# Substitutions in a nanobody against a POTRA domain-containing protein

The target was a POTRA domain-containing protein from a Verrucomicrobiota bacterium, possibly just one domain of it. The site combined a strand, a neighbouring helix and the C-terminal loop.

Target sequence: MKALGFLGLFFIMNGSPLFAGPLQFAGGDGSSIESAVIIRGAKNEGEGISAEHQYLSSHFGSWFLKRQALINKKGRFYDQMQITDKTGSDRLVYFDITEFFAK

Starting nanobody: EVQLQASGGGLVQAGGSLRLSCAASGSILGIYYMAWYRQSPGKERELVAKSFNGRTSYADSVKGRFTISNDAAKNTVDLQMNSLKPEDTAVYYCNAYIRLDDGDIIVAPRVWGQGTQVTVSS

Predicted starting complex, target first:
Amino acid sequence: MKALGFLGLFFIMNGSPLFAGPLQFAGGDGSSIESAVIIRGAKNEGEGISAEHQYLSSHFGSWFLKRQALINKKGRFYDQMQITDKTGSDRLVYFDITEFFAK
Amino acid sequence: EVQLQASGGGLVQAGGSLRLSCAASGSILGIYYMAWYRQSPGKERELVAKSFNGRTSYADSVKGRFTISNDAAKNTVDLQMNSLKPEDTAVYYCNAYIRLDDGDIIVAPRVWGQGTQVTVSS
């Protein structure tokens, strides 16, 4: 019994390109340039910026942007986002935006 | 402190033209990247036009009608808007990454101008 349902659910969840939304988050947790969250699949900067905000909301809840800077490191572009979370704590979150920046 | 000032908005009839201007003030090495965004009521802010490294690009909805240009001597970026449509009605914002220093790793703070209203009537 239940093994077929379990196996089917597992493969659908792990390898289903049928849920291929245009946006994906890869890379690390955004704590540094080296661990930047990689934004993939944005068709334009508007979608890319929305993806950054979606990531911040899903990981930090309520937040507001204190400042932002663009980093160009050897031709890769990063958004350095300084945010304040709901506890009033500041943090830097790094996004690799090379795929959508300036395109 | 660097500030951006957008100007040139107003009321215009469909088919008309407007020219927006965005000027940077303060002590800067240059404008690393400049863009125009717009926001209609109830919608998210969208990129309209950008200029980076001598290259320009436009949202599909404005291609062929809008032209971004810059004047590095005046630290301004302009948006020429021709063949305006009612759907171009929005608050327009200029945005730039401002280069303050030289280096192998460039860190350019992002600065926003205040909005300028563009209203296109039928």

Residues were numbered sequentially along each chain, without an antibody numbering scheme. All structures and binding effects came from computational prediction, not laboratory measurement.

The nanobody's CDR3 ran along the target strand, making backbone hydrogen bonds to Gln68, Leu70 and Asn72. CDR1 and CDR2 reached the target's helical Glu45 and the loop from Phe101 to Lys103. Each mutant carried two nanobody substitutions and was compared with the template, the best design up to that point.

## p.Phe52Tyr and p.Tyr97Gln

In CDR2, Phe52 rested against the target's Phe77, Phe101 and Ala102. In CDR3, Tyr97 hydrogen-bonded to the target's Gln68 and contacted Ala69 and Leu70. The mutant looked like a far worse binder in prediction and could not be placed reliably. Both substitutions added polarity against greasy surfaces, a plausible cost.

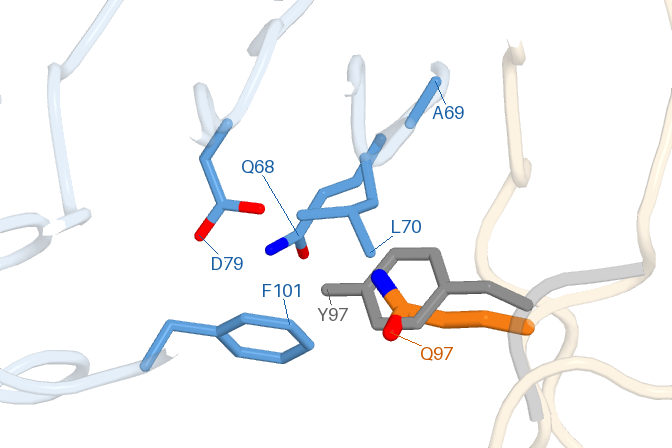
Position 97 in p.Tyr97Gln near target Gln68, Ala69 and Leu70, with the old side chain gray, the new one orange and target residues blue. Dashes in these pictures mark polar contacts in a single prediction; the discussion ignores those that don't recur across predictions.

## p.Tyr32Leu and p.Tyr97Ser

CDR1's Tyr32 touched the target's Leu70 and hydrogen-bonded to Asn72, while Tyr97 also covered Leu70. With these substitutions, predicted binding declined. Leu32 made no lasting contact, Ser97 kept only Leu70, and the nanobody's Lys50 lost its bond to the target's Lys103 backbone. The smaller side chains probably left the strand less covered.

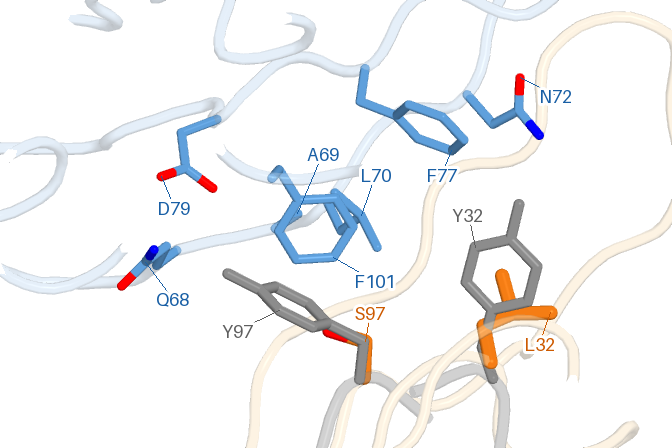
The p.Tyr32Leu and p.Tyr97Ser substitutions around target Gln68, Leu70 and Asn72.

## p.Asp104Gly and p.Ile106Thr

In CDR3, Asp104 grazed the target's Asn72, and Ile106 paired with it backbone to backbone. The computed outcome was a loss, with no trustworthy binding arrangement. Glycine's flexibility or threonine's polarity may have unsettled the loop.

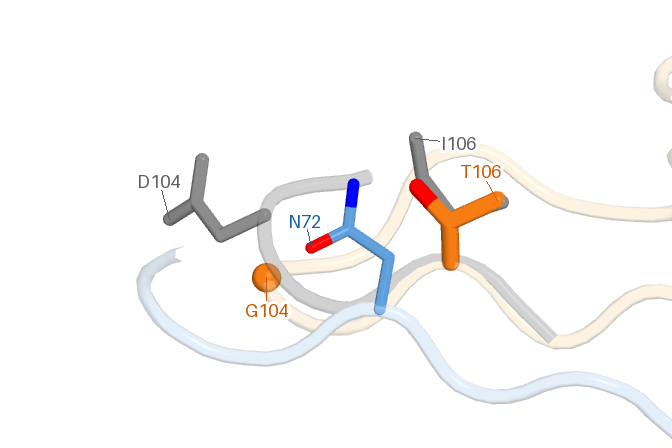
The p.Asp104Gly and p.Ile106Thr substitutions beside target Asn72.

## p.Tyr97Arg and p.Ile106Val

Tyr97 lay over target residues Gln68 to Leu70, and Ile106 bonded to the backbone of Asn72. The mutant's predicted grip loosened greatly, and its position was uncertain. Valine was a mild change, so arginine's charge beside a hydrophobic surface seemed the likelier cause.

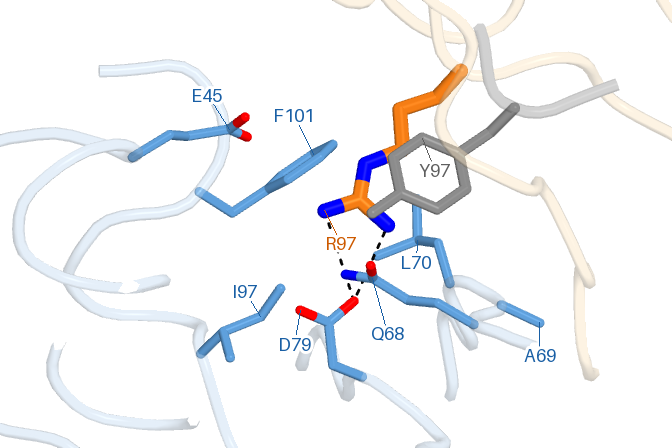
The p.Tyr97Arg substitution near target Gln68, Ala69, Leu70 and Phe101.

## p.Tyr97Phe and p.Val107Leu

Tyr97 supplied a hydrogen bond to the target's Gln68, and CDR3's Val107 leaned on Ile71. Versus the template, the mutant was predicted to bind worse. Phe97 kept the target's Ala69 and Leu70 but lost the bond, while Leu107 touched Ala69 and Ile71. The missing hydroxyl may have mattered, or leucine may have suited the paired strand less than β-branched valine.

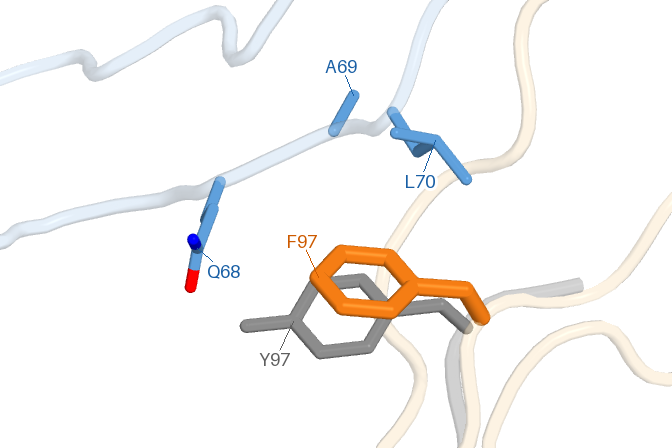
The p.Tyr97Phe substitution against target Gln68, Ala69 and Leu70.

## p.Tyr33Ile and p.Arg110Leu

CDR1's Tyr33 hydrogen-bonded to the target's Glu45 and touched Phe101. CDR3's Arg110 held the target's Gln68 through backbone and side chain. The modelled mutant looked like neither a better nor a worse binder, so the template stayed.

Ile33 retained the Phe101 contact, and Leu110 kept its packing and backbone bond with Gln68. Both side-chain hydrogen bonds vanished, as did the bond from the nanobody's Lys50 to the target's Lys103, suggesting that these were dispensable here.

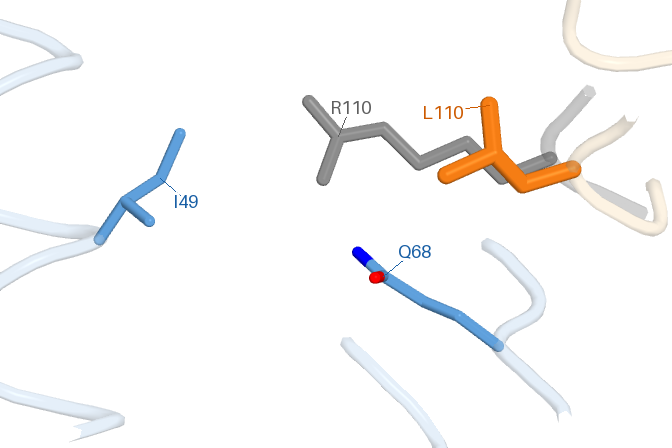
The p.Arg110Leu substitution with target Ile49 and Gln68.

## p.Tyr97Trp and p.Ile106Tyr

Tyr97 covered the target's Ala69 and Leu70, and Ile106 paired with Asn72. When these larger side chains were introduced, expected binding fell sharply and no dependable complex emerged. Either could have crowded CDR3 away from the strand.

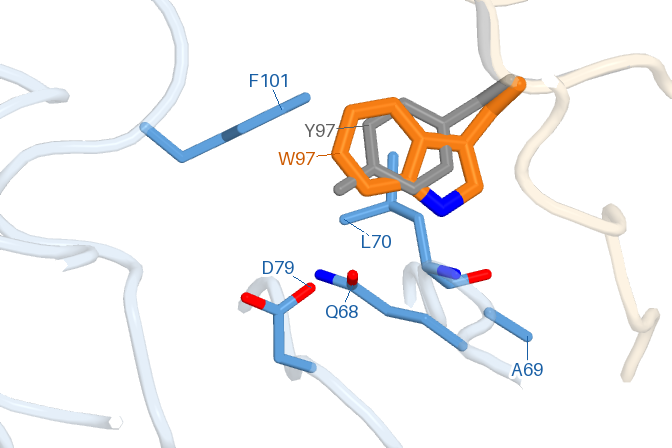
The p.Tyr97Trp substitution near target Gln68, Ala69, Leu70 and Phe101.

## p.Tyr32Phe and p.Tyr33Thr

These tyrosines hydrogen-bonded to the target's Asn72 and Glu45, respectively. The predicted outcome was a large loss, with no reliable placement. Since the Glu45 bond had seemed dispensable with Ile33, losing Tyr32's hydroxyl or hydrophobic bulk at 33 was a likelier explanation.

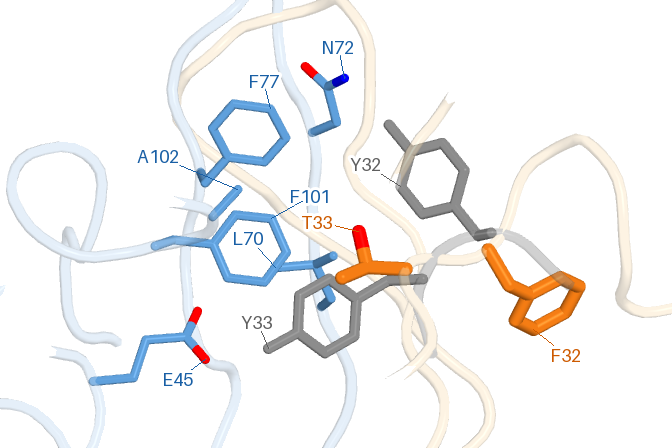
The p.Tyr32Phe and p.Tyr33Thr substitutions near target Glu45, Leu70, Asn72 and Phe101.

## p.Phe52Leu and p.Ile106Tyr

Phe52 sat against the target's Phe77, Phe101 and Ala102, and Ile106 bonded to Asn72. The computed grip loosened severely, leaving the complex ill defined. Leucine may have fitted the aromatic patch poorly, although Tyr106 had already appeared in another badly weakened mutant.

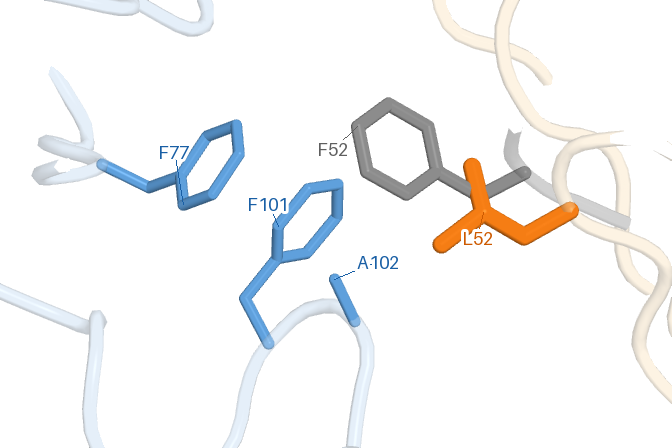
The p.Phe52Leu substitution by target Phe77, Phe101 and Ala102.

## p.Tyr32Ser and p.Lys50Asp

Tyr32 contacted the target's Leu70 and Asn72. CDR2's Lys50 formed a salt bridge with the target's Glu45 and bonded to the Ala102 and Lys103 backbone. Against the template, this pair was modelled as binding worse.

Ser32 only brushed Leu70, and Asp50 made no stable contact. The nanobody's Tyr33 traded its Glu45 hydrogen bond for packing, and its Arg55 reached Lys103. Putting a negative charge near Glu45 probably contributed to the loss.

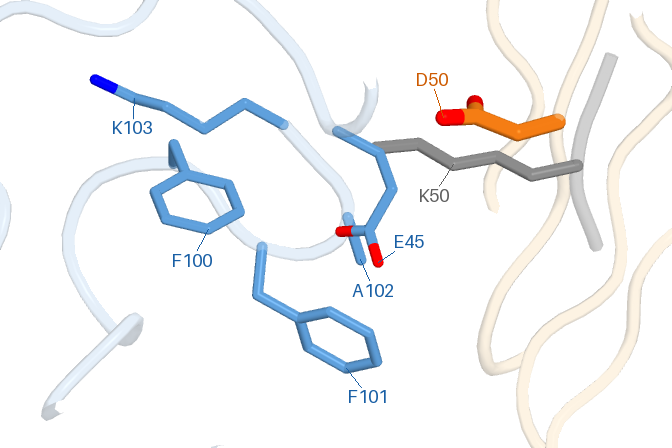
The p.Lys50Asp substitution near target Glu45, Ala102 and Lys103.

## p.Tyr33Phe and p.Ala108Thr

Tyr33 touched the target's Glu45 and Phe101, while CDR3's Ala108 paired with the Leu70 backbone. The mutant looked like a much worse binder in prediction, with no credible position on the target. Because Ile33 had managed without a hydroxyl, crowding by Thr108 was the more plausible cause.

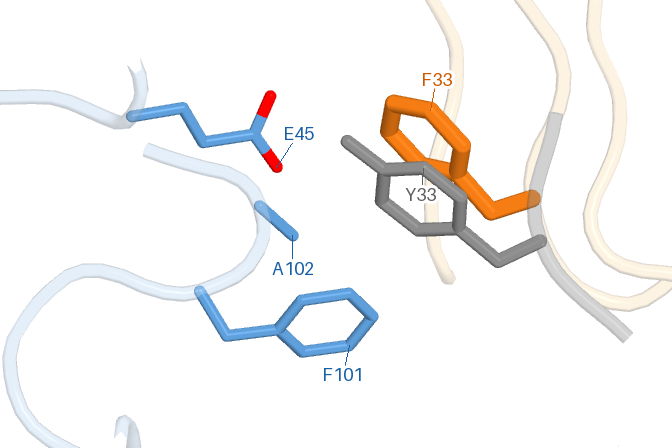
The p.Tyr33Phe substitution near target Glu45, Phe101 and Ala102.

## p.Tyr97Leu and p.Pro109Glu

Tyr97 contacted target residues Gln68 to Leu70, while CDR3's Pro109 scarcely reached Gln68 and Ala69. With these substitutions, predicted binding improved, and the mutant became the template.

Leu97 nestled against the target's Leu70 and Phe101, and Glu109 formed a salt bridge with Arg67. The nanobody's Val107 lost its contact with Ile71, and Arg110 its side-chain bond to Gln68. Leucine's hydrophobic link between strand and loop, the new charge pair, or both probably outweighed these losses.

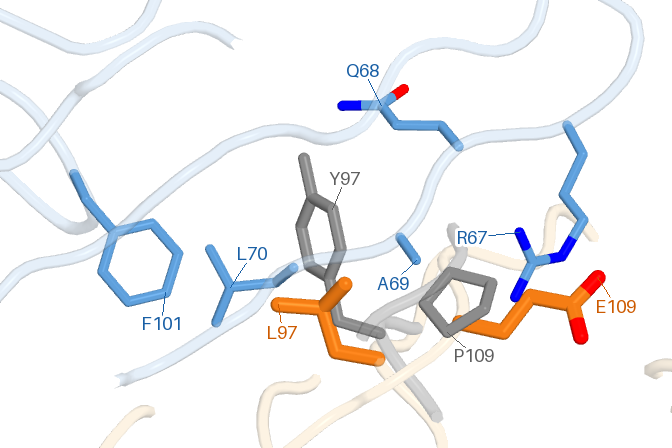
The p.Tyr97Leu and p.Pro109Glu substitutions with target Arg67, Leu70 and Phe101.

## p.Leu29Phe and p.Ser57Lys

Neither Leu29 in CDR1 nor Ser57 in CDR2 touched the target consistently. The computed outcome was a gain, and both substitutions joined the template. Phe29 still made no lasting contact, whereas Lys57 lay against the target's Lys103. Lysine's long chain may have extended the interface, or Phe29 may have helped shape CDR1.

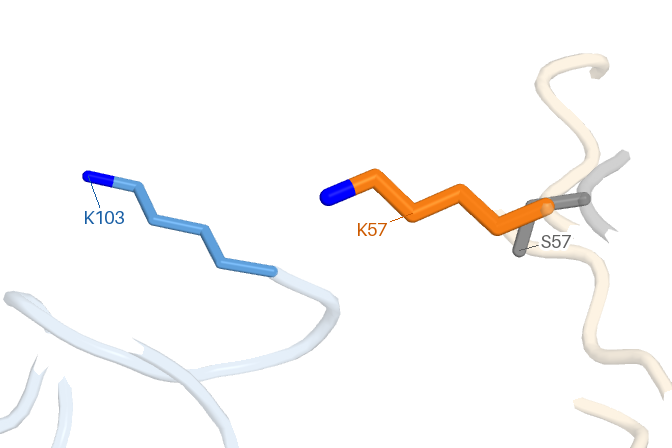
The p.Ser57Lys substitution beside target Lys103.

## p.Ile105Trp and p.Val107Leu

CDR3's Ile105 rested on the target's Lys73, and Val107 was again touching Ile71. The predicted grip loosened greatly. Trp105 reached both Ile71 and Lys73, but Leu107 merely skimmed the strand, and the nanobody's Tyr33 lost the packing it had acquired on Glu45 and Ala102. The added bulk may have shifted the whole nanobody.

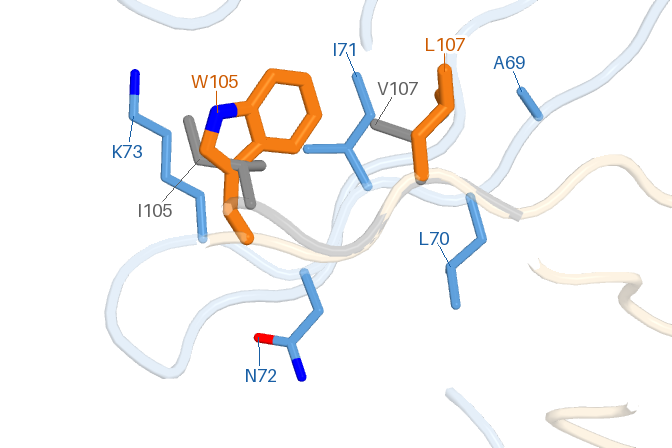
The p.Ile105Trp and p.Val107Leu substitutions along target Ala69 to Lys73.

## p.Phe52Met and p.Lys57Asp

Phe52 occupied the target's Phe77, Phe101 and Ala102 patch, and Lys57 touched Lys103. Versus the template, the mutant was expected to bind far worse, and its placement was unreliable. Flexible methionine probably replaced the flat ring poorly, though aspartate's effect could not be separated.

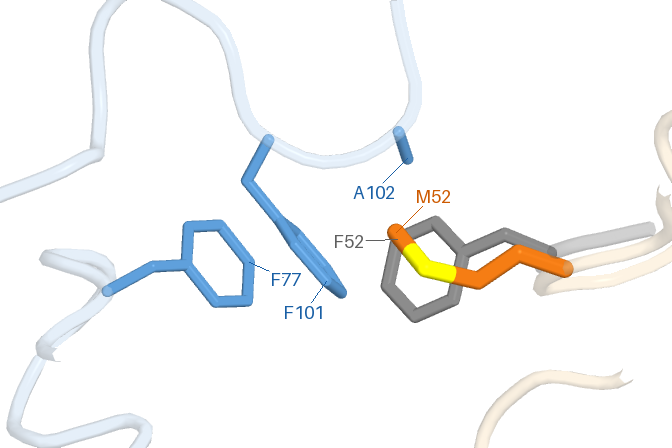
The p.Phe52Met substitution by target Phe77, Phe101 and Ala102.

## p.Lys57Asn and p.Glu109Pro

In the template, Lys57 lay against the target's Lys103 and Glu109 against Arg67. The mutant looked about equal in predicted binding and was not carried forward.

Asn57 and Pro109 hardly touched the target, but the nanobody's Lys50 gained packing on Glu45, and Arg110 recovered its side-chain bond to Gln68. Either these compensated, or the earlier gains owed more to Leu97 and Phe29.

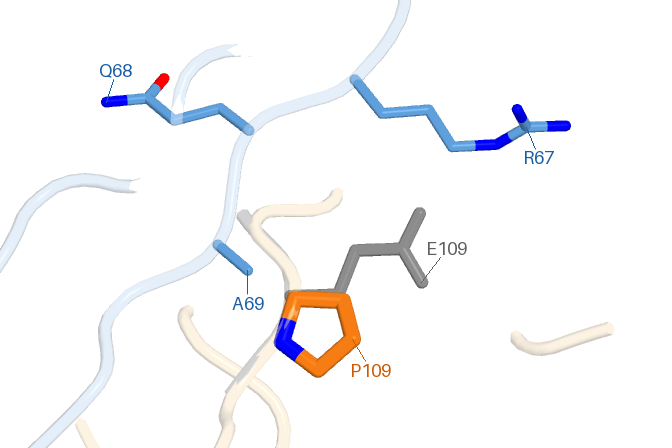
The p.Glu109Pro substitution near target Arg67, Gln68 and Ala69.

## p.Tyr33Lys and p.Lys50Tyr

Both old residues engaged the target's Glu45, Tyr33 by a hydrogen bond and Lys50 by a salt bridge. When they were swapped, modelled binding declined steeply. Lys33 took over the salt bridge and touched the target's Phe101, while Tyr50 contacted Ala102 and bonded to its backbone. The charge's position apparently mattered as well as its presence.

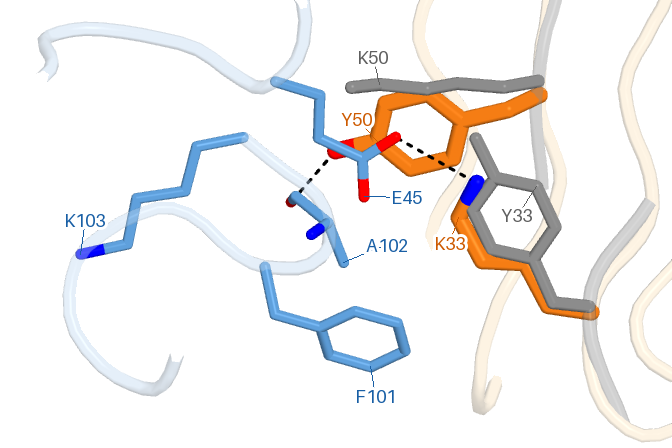
The p.Tyr33Lys and p.Lys50Tyr substitutions around target Glu45, Phe101 and Ala102.

## p.Tyr33Lys and p.Arg110Lys

Tyr33 contacted the target's Glu45, Phe101 and Ala102, and Arg110 paired with Gln68. The predicted outcome was a heavy loss, without a convincing complex. Position 110 had tolerated leucine, so suspicion fell on Lys33, charged and close to both the nanobody's Lys50 and the target's Phe101.

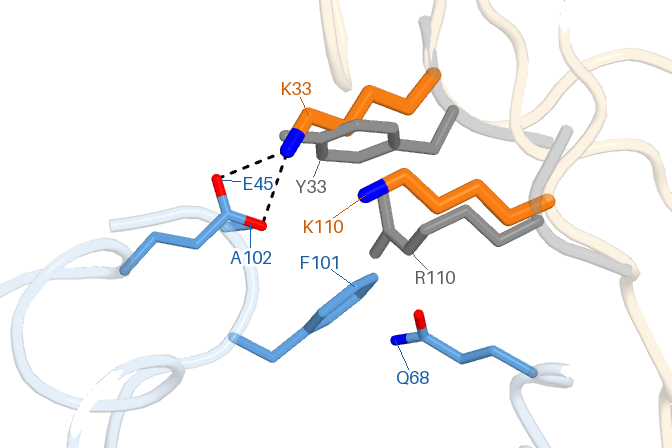
The p.Tyr33Lys and p.Arg110Lys substitutions near target Glu45, Gln68 and Phe101.

## p.Lys50Thr and p.Phe52Gln

Lys50 bound the target's Glu45 and Lys103 backbone, while Phe52 covered Phe77, Phe101 and Ala102. The computed grip loosened drastically, and the nanobody's position was unresolved. Removing both the salt bridge and the aromatic packing probably left CDR2 little to hold.

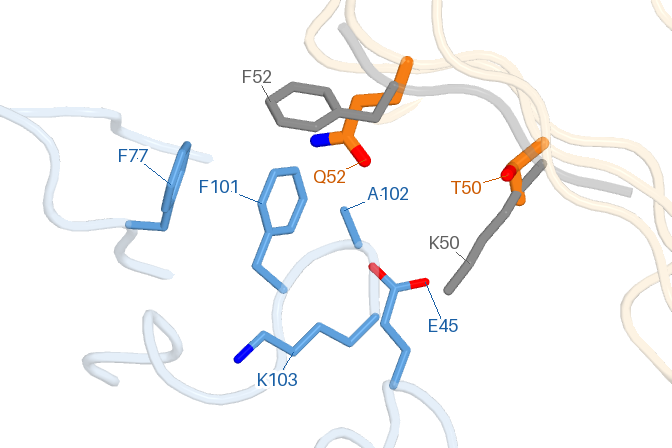
The p.Lys50Thr and p.Phe52Gln substitutions near target Glu45, Phe77 and Phe101.

## The final design

The best design carried p.Leu29Phe, p.Ser57Lys, p.Tyr97Leu and p.Pro109Glu. It was predicted to bind far better than the starting nanobody, with a confidently modelled interface.

Final sequence: EVQLQASGGGLVQAGGSLRLSCAASGSIFGIYYMAWYRQSPGKERELVAKSFNGRTKYADSVKGRFTISNDAAKNTVDLQMNSLKPEDTAVYYCNALIRLDDGDIIVAERVWGQGTQVTVSS

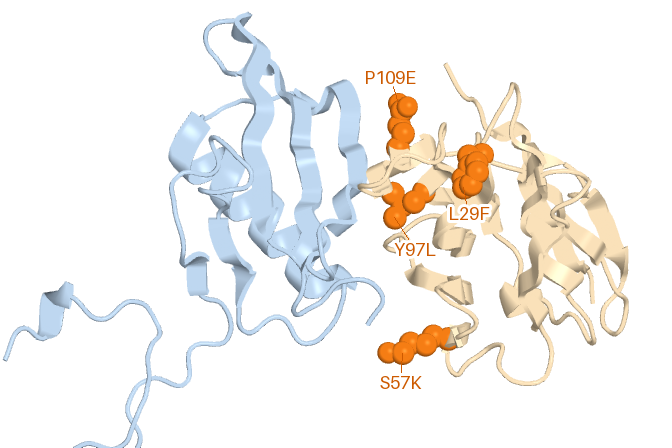
The final complex, with the target pale blue, the nanobody pale orange and the substituted side chains as orange spheres.

## What the predictions favored

Because substitutions came in pairs, every single-position preference remained an inference. The predictions favored backbone pairing of nanobody residues 106, 108 and 110 with the target's Asn72, Leu70 and Gln68. Along this stretch they favored keeping Ile105, Ile106, Val107 and Ala108, and avoiding extra bulk.

At nanobody position 97, they favored leucine against the target's Leu70 and Phe101 over polar, charged or aromatic alternatives. They also favored the nanobody's Phe52 on the target's aromatic patch, Lys50 opposite Glu45, and Tyr32 across Leu70 and Asn72. Every mutant that replaced one of these three was predicted to bind worse.

Nanobody position 33 seemed to suit tyrosine or isoleucine, but not lysine. Positions 57, 109 and 110 appeared more forgiving, and contacts did not explain any benefit from Phe29. Overall, the predictions favored a well-paired strand, snug hydrophobic packing around the target's Phe101, and a correctly placed positive charge at its Glu45.